The target was a Cupin 2 conserved barrel domain-containing protein.

Target sequence: MCFTERPVVQKINKLYQENFGFGGLVHVTLSGAVHHGNKGVEVWLQTFAPGYATNVRSQEQDTVVVVLRGEGALRFRPNHTDHVSPAPFESTPFRANSTVIIPRNTVHQLVNSSKKRLQFLHIFGKPPIRFREFASWEEAQGKKVFPGPFDRKCLPGSFFGGHRASPSQDM

Starting nanobody, numbered sequentially along the chain: DVQLQESGGGLVQAGGSLRLSCAASGSSLSFSSMGWWRQAPGKEREFVARISHNGGTYLADSVKGRFTISIDSAENTLALQMNRLKPEDTAVYYCFAQSVDEYWGQGTQVTVSS

The predicted pose of the binder on its target:
């Protein structure tokens, strides 16, 4: 049985850690529908290496990001576009001890342009998380990504590296 | 500093197949995704396919069912298998990697003859 509906206490360092982006993204699902049967919220702990940026994306859930360490920026598509504006997105910096509020269906990108690791919590309403990915900032609708990239299958314990034939994780 | 190098382009008859490769090299390879864009003569560059670091794929409608994108994580190489090629697929194909900075290869020519 991959999950239990009983209350549990978990040590974060004992949870399954996924390494992505050639080591540029470290992801831990702290609570999710597949791992934990949590149908109300999904919570990730993520660490971005210097230079890592997400795809340009949106999700149907409201999102709160709590920045724990480091700094980065939120890029987002404005609600209306000035057709004479050269910029396809606005950018707002953030640092540790900030919250980043991302309304549902906002096309956005999280970036770490600093020389230090960036670590934060993502908190989503109602899993499963329904993403759209955009080939460019100008693409109108994006393409659905489902099932989402994380919390896709039950991964018990302290395994690394997803579906690789041989282990290649470090971090 | 990141460099992307494409290979595998060439001339092929309609209905044929080609496999493009893209090798990424450099001191820091922190990509959320890699993919392919193409540019036909007189046209704007268009999206072809993307694979995210977690294995999720995203293909343009015009190539869905014919093209397959994959990554060999052991060799840090991106591949595009192109089957049932049409003359409309003729273009320069560019490898792309998503980071804070966007990285592009120099392009490889694919020509599909009737």
């Amino acid at each position: 049985m991959c999950f239990t509906e009983r209350p549990v206490v978990q040590k974060i360092n004992k949870l399954y850690q996924e390494n992505f982006g050639f080591g540029g993204l470290v992801h831990v699902t702290l609570s999710g529908a597949v791992h934990h049967g949590n149908k109300g919220v999904e919570v990730w702990l993520q660490t971005f290496a210097p230079g890592y940026a997400t795809n340009v994306r949106s999700q149907e859930q409201d999102t709160v990001v709590v920045v724990l360490r480091g700094e980065g920026a939120l890029r987002f598509r404005p609600n209306h576009t000035d057709h004479v504006s050269p910029a396809p997105f606005e950018s707002t910096p953030f640092r540790a001890n900030s919250t980043v509020i991302i309304p549902r269906n906002t096309v956005h990108q999280l970036v770490n342009s600093s020389k230090k690791r960036l670590q934060f919590l993502h908190i989503f309403g109602k899993p499963p998380i329904r993403f759209r990915e955009f080939a460019s900032w100008e693409e109108a609708q994006g393409k659905k990504v489902f099932p989402g990239p994380f919390d896709r299958k039950c991964l018990p314990g302290s395994f690394f590296g997803g579906h690789r034939a041989s282990p290649s994780q470090d971090m | 500093d990141v460099q992307l190098q494409e290979s595998g382009g060439g001339l092929v008859q309609a209905g044929g197949s080609l496999r493009l490769s893209c090798a990424a090299s450099g001191s820091s390879l922190s990509f959320s995704s890699m993919g392919w864009w193409r540019q036909a003569p007189g046209k704007e560059r268009e999206f072809v396919a993307r694979i995210s670091h977690n294995g999720g794929t995203y293909l343009a409608d015009s190539v869905k069912g014919r093209f397959t994108i994959s990554i060999d994580s052991a060799e840090n190489t991106l591949a595009l298998q192109m089957n049932r090629l049409k003359p409309e697929d003729t273009a320069v194909y560019y490898c792309f990697a998503q980071s804070v900075d966007e990285y592009w290869g120099q392009g490889t020519q694919v020509t599909v003859s009737s």

All structures and binding changes here were computed rather than measured, and reflect how a structure prediction model rated each variant's interface.

With L29->V, F31->Y and S33->G in CDR1, computed binding went down. Y31 lay against target F22 as F31 had, but V29 lost a marginal contact with that ring. Glycine has no hydroxyl, and position 33 gave up its hydrogen bond to target N55, a plausible part of the cost.

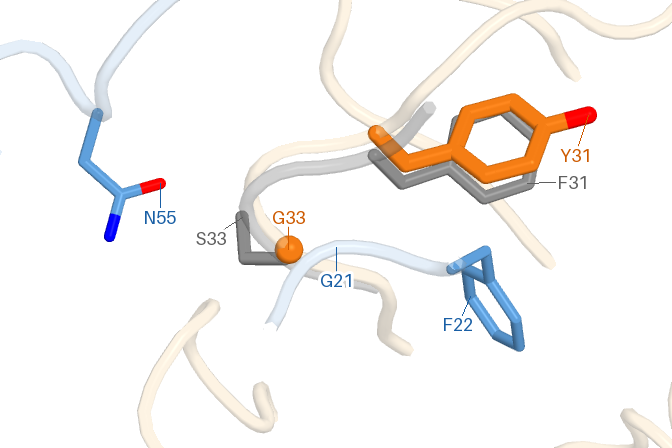
F31->Y and S33->G near target G21, F22 and N55, with old side chains in gray, new ones in orange and target residues in blue. The close-ups each come from a single predicted structure, whose polar contacts are dashed; the text counts only contacts that most of the models share.

Pairing L29->V with S33->N also decreased predicted affinity. N33 preserved the hydrogen bond to target N55, but binder S52 lost its own bond to that residue, and V29 again fell away from target F22. New backbone bonds to target G21 and R75 apparently did not compensate.

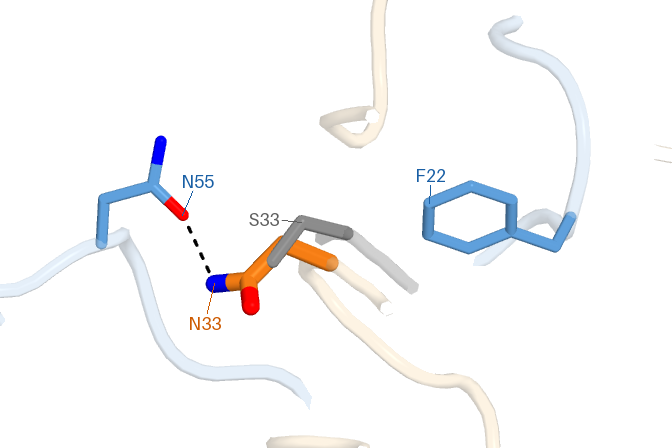
S33->N beside target F22 and N55.

The variant with S28->I and S33->G in CDR1 and N54->S in CDR2 was expected to be a far weaker binder. Originally, S28 had grazed target P50, S33 had bonded to target N55, and N54 had rested on target F20 and P149. The variant could not be placed reliably, so its contacts offered no explanation.

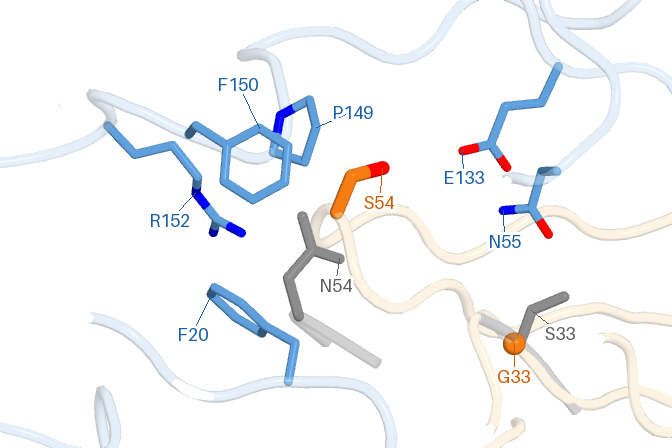
N54->S and S33->G laid onto the earlier pose, near target F20, N55 and P149.

R50->F in CDR2 and Q98->H in CDR3 sent computed binding sharply down. R50 had formed a salt bridge with target E133 and a hydrogen bond to the backbone of target F134, whereas Q98 had made only glancing contacts. No dependable pose emerged, but phenylalanine can supply neither of arginine's interactions, making it the likelier cause.

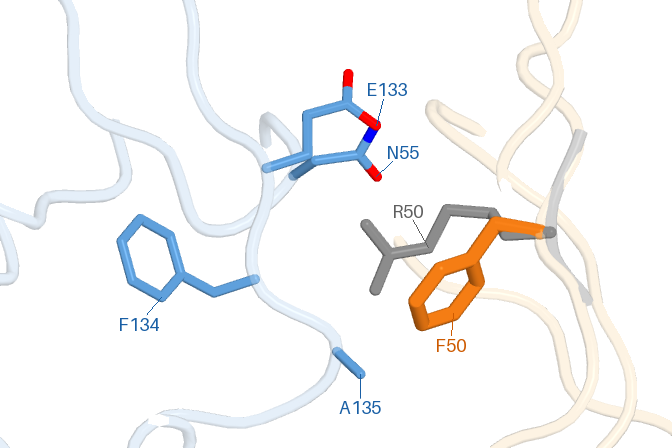
R50->F superimposed on the earlier pose, beside target E133, F134 and A135.

Predicted affinity increased with N54->G in CDR2 and V100->A in CDR3. G54 surrendered most of the packing on target F20 and P149, along with a bond to the latter's backbone. A100 lost contact with target S113 but kept the backbone pairing with target G51 and added a backbone bond to target R75. Framework W37 also reached target S136. Smaller residues may have let the loops settle better, and this variant became the parent sequence.

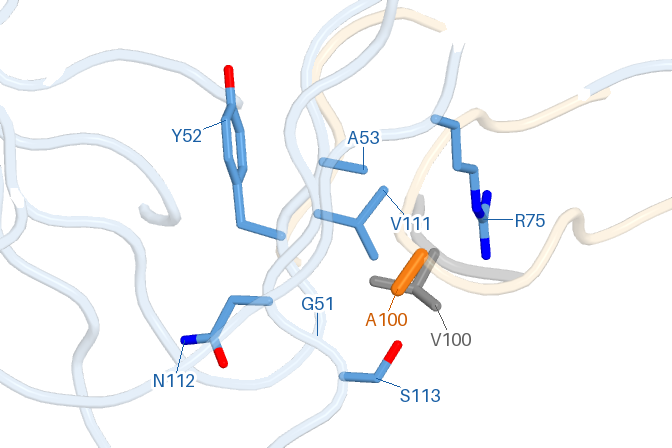
V100->A among target G51, R75, V111 and S113.

Adding S28->V in CDR1 and S99->Y in CDR3 caused a large decrease in predicted affinity. Both serines had only skimmed the target, S28 at P50 and S99 at G51, A53 and Q109. Larger side chains may not have fitted, but the pose was too uncertain to tell.

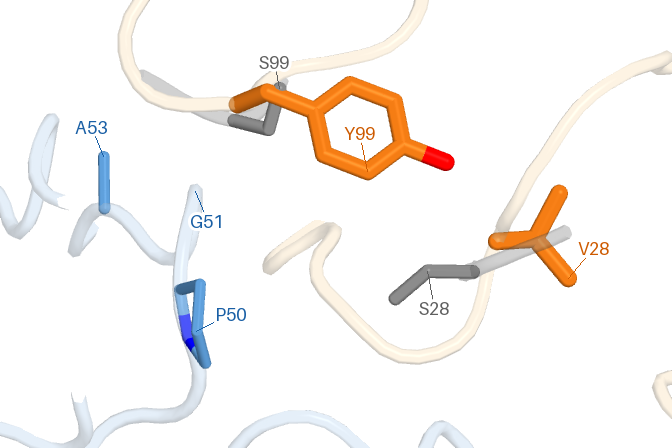
S99->Y and S28->V near target P50, G51 and A53.

With S30->A in CDR1 and G56->N and Y58->F in CDR2, computed binding went up. A30 sat against target Y52 as serine had, and N56 just reached target V145. F58 lost tyrosine's hydrogen bond to target E139 and contact with A135, and lay instead along target E133, K143 and V145. The valine and the carbon stems of the charged residues may have suited a nonpolar ring. All three mutations were carried forward.

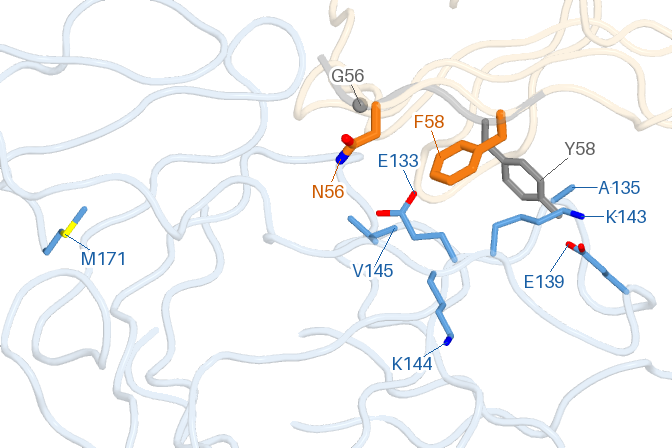
Y58->F and G56->N with target E133, E139, K143 and V145.

S32->N in CDR1 and A100->G in CDR3 made for a much weaker expected binder. S32 had hydrogen-bonded to target A53 and N55; the longer N32 bonded to the target backbone at A53 and T54 instead, and binder S33 lost its bond to N55. G100 retained the bond to target R75 but let go of G51, while framework W37 left target A135 and S136. Either mutation could have driven these losses.

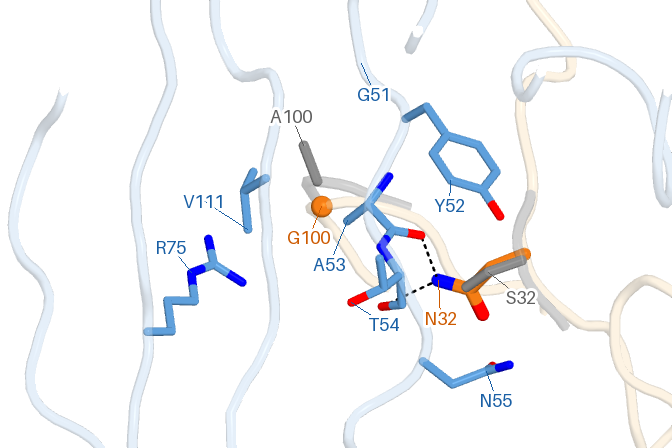
S32->N and A100->G along target G51 through N55, with R75.

Two CDR2 mutations, R50->K and H53->D, increased predicted affinity. K50 maintained the salt bridge to target E133 and recovered a bond to the backbone of target F134 that arginine had lost in the parent sequence. D53 stayed against target F20, as histidine had, and added hydrogen bonds to target Y52 and the G21 backbone. Better polar pairing probably helped, and both mutations joined the parent sequence.

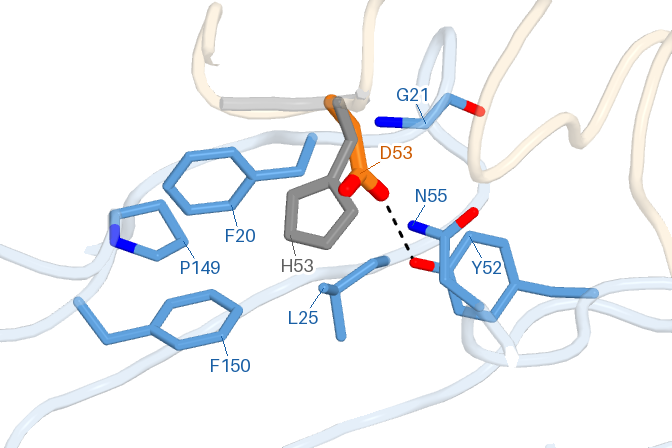
H53->D beside target F20, G21 and Y52.

Computed binding dropped steeply with S32->L in CDR1 and F58->D in CDR2. The model found no trustworthy arrangement, so only the old contacts gave clues. Leucine removed a small hydrogen-bonding side chain next to target A53 and N55, while aspartate replaced a packed ring with a negative charge near target E133.

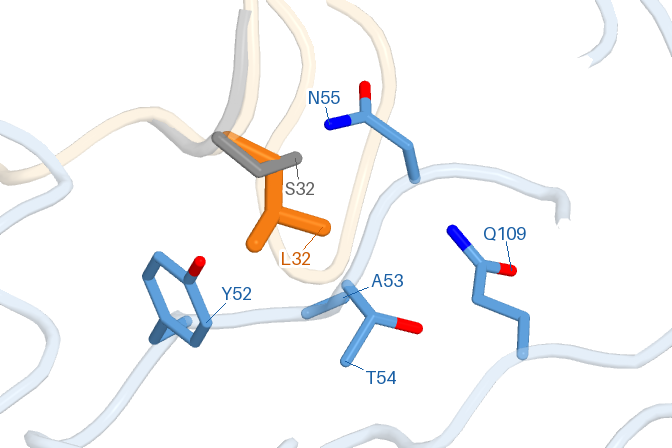
S32->L laid onto the earlier pose, against target Y52, A53, T54 and N55.

The combination of F58->K in CDR2 and A100->L in CDR3 greatly decreased predicted affinity. K58 formed a salt bridge with target E139 but lacked the ring's packing on E133 and V145. L100 reached target V111 and S113 and lost the backbone bond to R75. Binder D53 also parted from target G21. The new contacts seemed to be worth less than those they displaced.

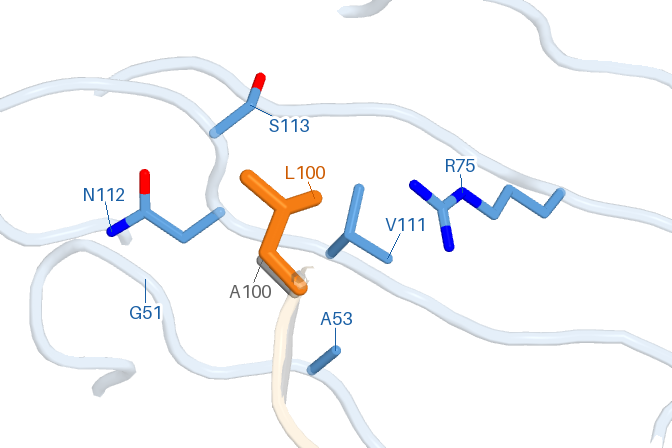
A100->L among target G51, R75, V111 and S113.

The variant carrying D53->N and N56->K in CDR2 was expected to be a stronger binder. N53 no longer engaged target G21 but held on to F20 and Y52. Where N56 had only brushed target V145 and P149, K56 lay against both and hydrogen-bonded to the backbone of target P147. Lysine's long carbon chain and terminal amine plausibly suited this patch, although neither mutation was tried alone. This became the parent sequence.

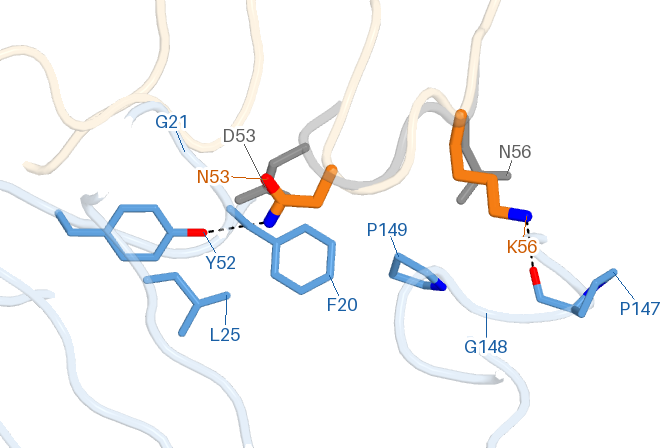
D53->N and N56->K with target F20, Y52, P147 and P149.

After A30->K, F31->T and S32->D in CDR1, computed binding went far down. K30 added contacts with target G24 and A49 to the one with Y52. T31 still met target F22, but without an aromatic ring or the backbone pairing with target G21. D32 remained hydrogen-bonded to the target, yet stripping water from its charge may have been costly. Elsewhere, binder K56 lost target P149 and framework N76 lost target F22.

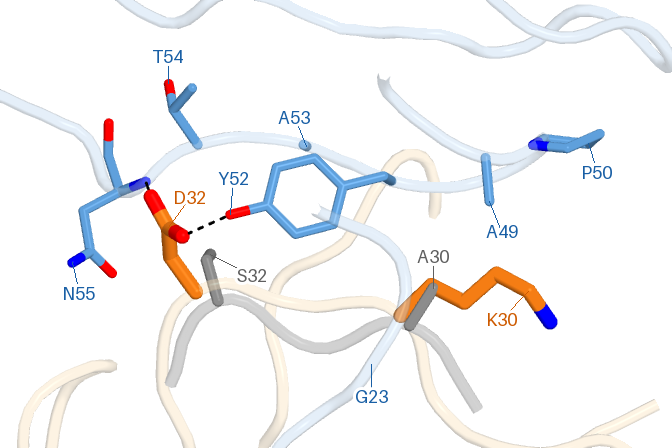
S32->D and A30->K near target A49, Y52, T54 and N55.

Reverting two CDR2 positions, K50->R and F58->Y, decreased predicted affinity. R50 kept the salt bridge to target E133 but not the bond to the F134 backbone. Y58 preserved the ring's packing and added a hydrogen bond to target E133, while binder K56 slipped off target P149. The result agreed with the earlier gains involving K50 and F58, without separating them.

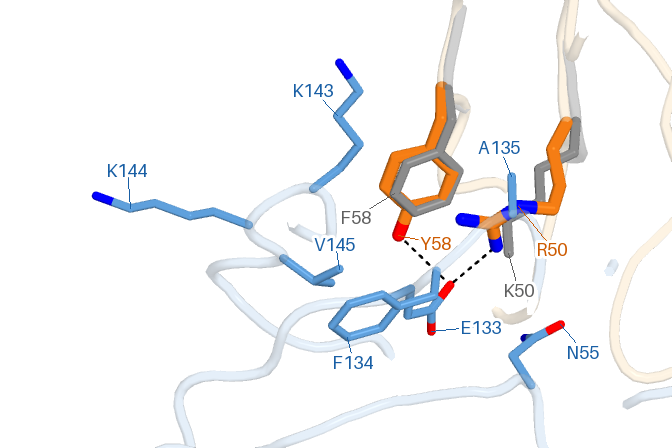
F58->Y and K50->R beside target E133, F134, K143 and V145.

N53->Y and F58->I in CDR2, with S99->E in CDR3, gave a far weaker expected binder. These mutations put a bulky ring where N53 had met target F20 and Y52, removed the flat ring beside target K143 and V145, and introduced a charge near target G51. Without a reliable pose, the cause stayed unresolved.

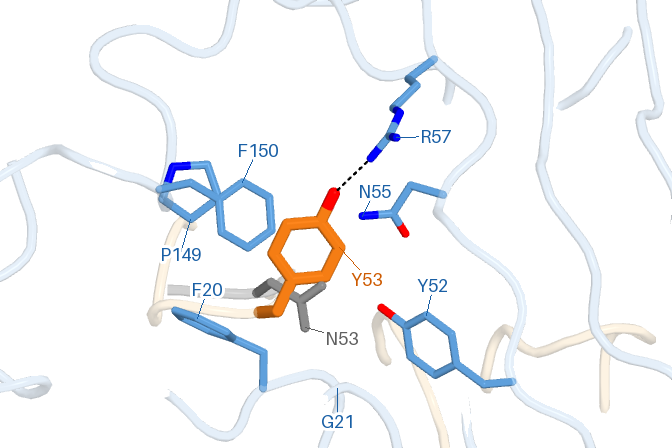
N53->Y superimposed on the earlier pose, near target F20, G21 and Y52.

Computed binding went down with N53->H, K56->G and F58->Y in CDR2. H53 touched target F20, F22 and L25 but lacked the hydrogen bond to Y52. G56 lost lysine's hold on target V145, P147 and P149, and Y58 shifted from target V145 toward A135 and E139. Leaving the V145 patch uncovered may have outweighed new bonds to target N55 and K143.

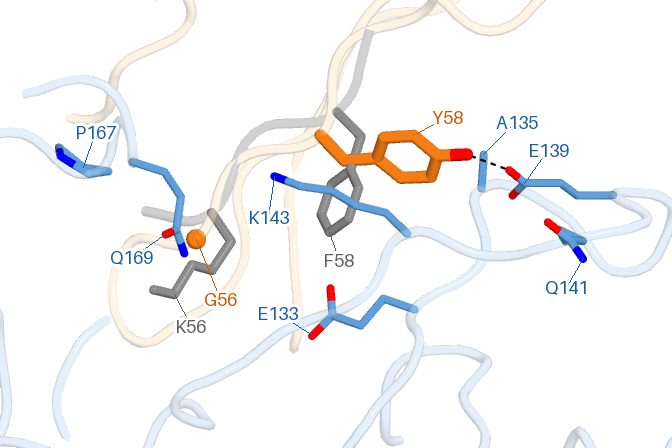
F58->Y and K56->G with target E133, A135, E139 and K143.

The best design was therefore the standing parent sequence, which differed from the start by S30->A, R50->K, H53->N, N54->G, G56->K, Y58->F and V100->A. Its predicted affinity was far higher than the starting nanobody's, and its interface was modelled with confidence.

Final sequence: DVQLQESGGGLVQAGGSLRLSCAASGSSLAFSSMGWWRQAPGKEREFVAKISNGGKTFLADSVKGRFTISIDSAENTLALQMNRLKPEDTAVYYCFAQSADEYWGQGTQVTVSS

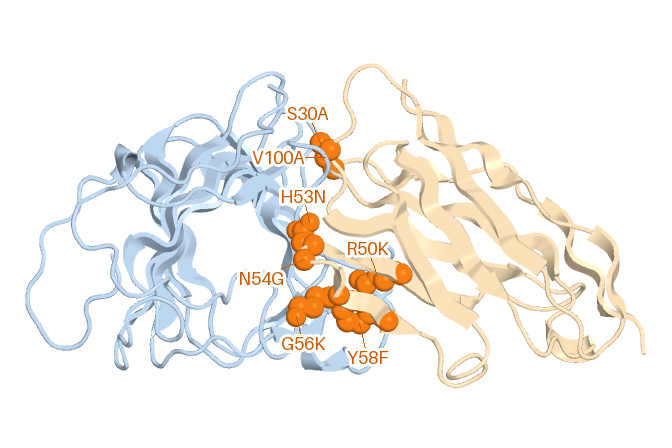
The final complex, with the target in pale blue, the binder in pale orange and side chains that differ from the start as orange spheres.

Although mutations always came in groups, the predictions favored a consistent pattern. In CDR1, they favored hydrophobic L29 and F31 against target F22, a small residue at 30 on target Y52, and serines at 32 and 33 to hydrogen-bond around target A53 and N55. In CDR2, they favored lysine at 50 for target E133 and F134, a compact polar residue at 53 by target F20 and Y52, and glycine at 54, with lysine at 56 and phenylalanine at 58 covering target V145. In CDR3, alanine at 100 allowed backbone bonds to both target G51 and R75. Framework W37 and F47 covered target A135 but were never varied. The predictions disfavored variants that replaced S32 or S33, removed the positive charge at 50 or the ring at 58, enlarged 28 or 99, or put glycine or leucine at 100.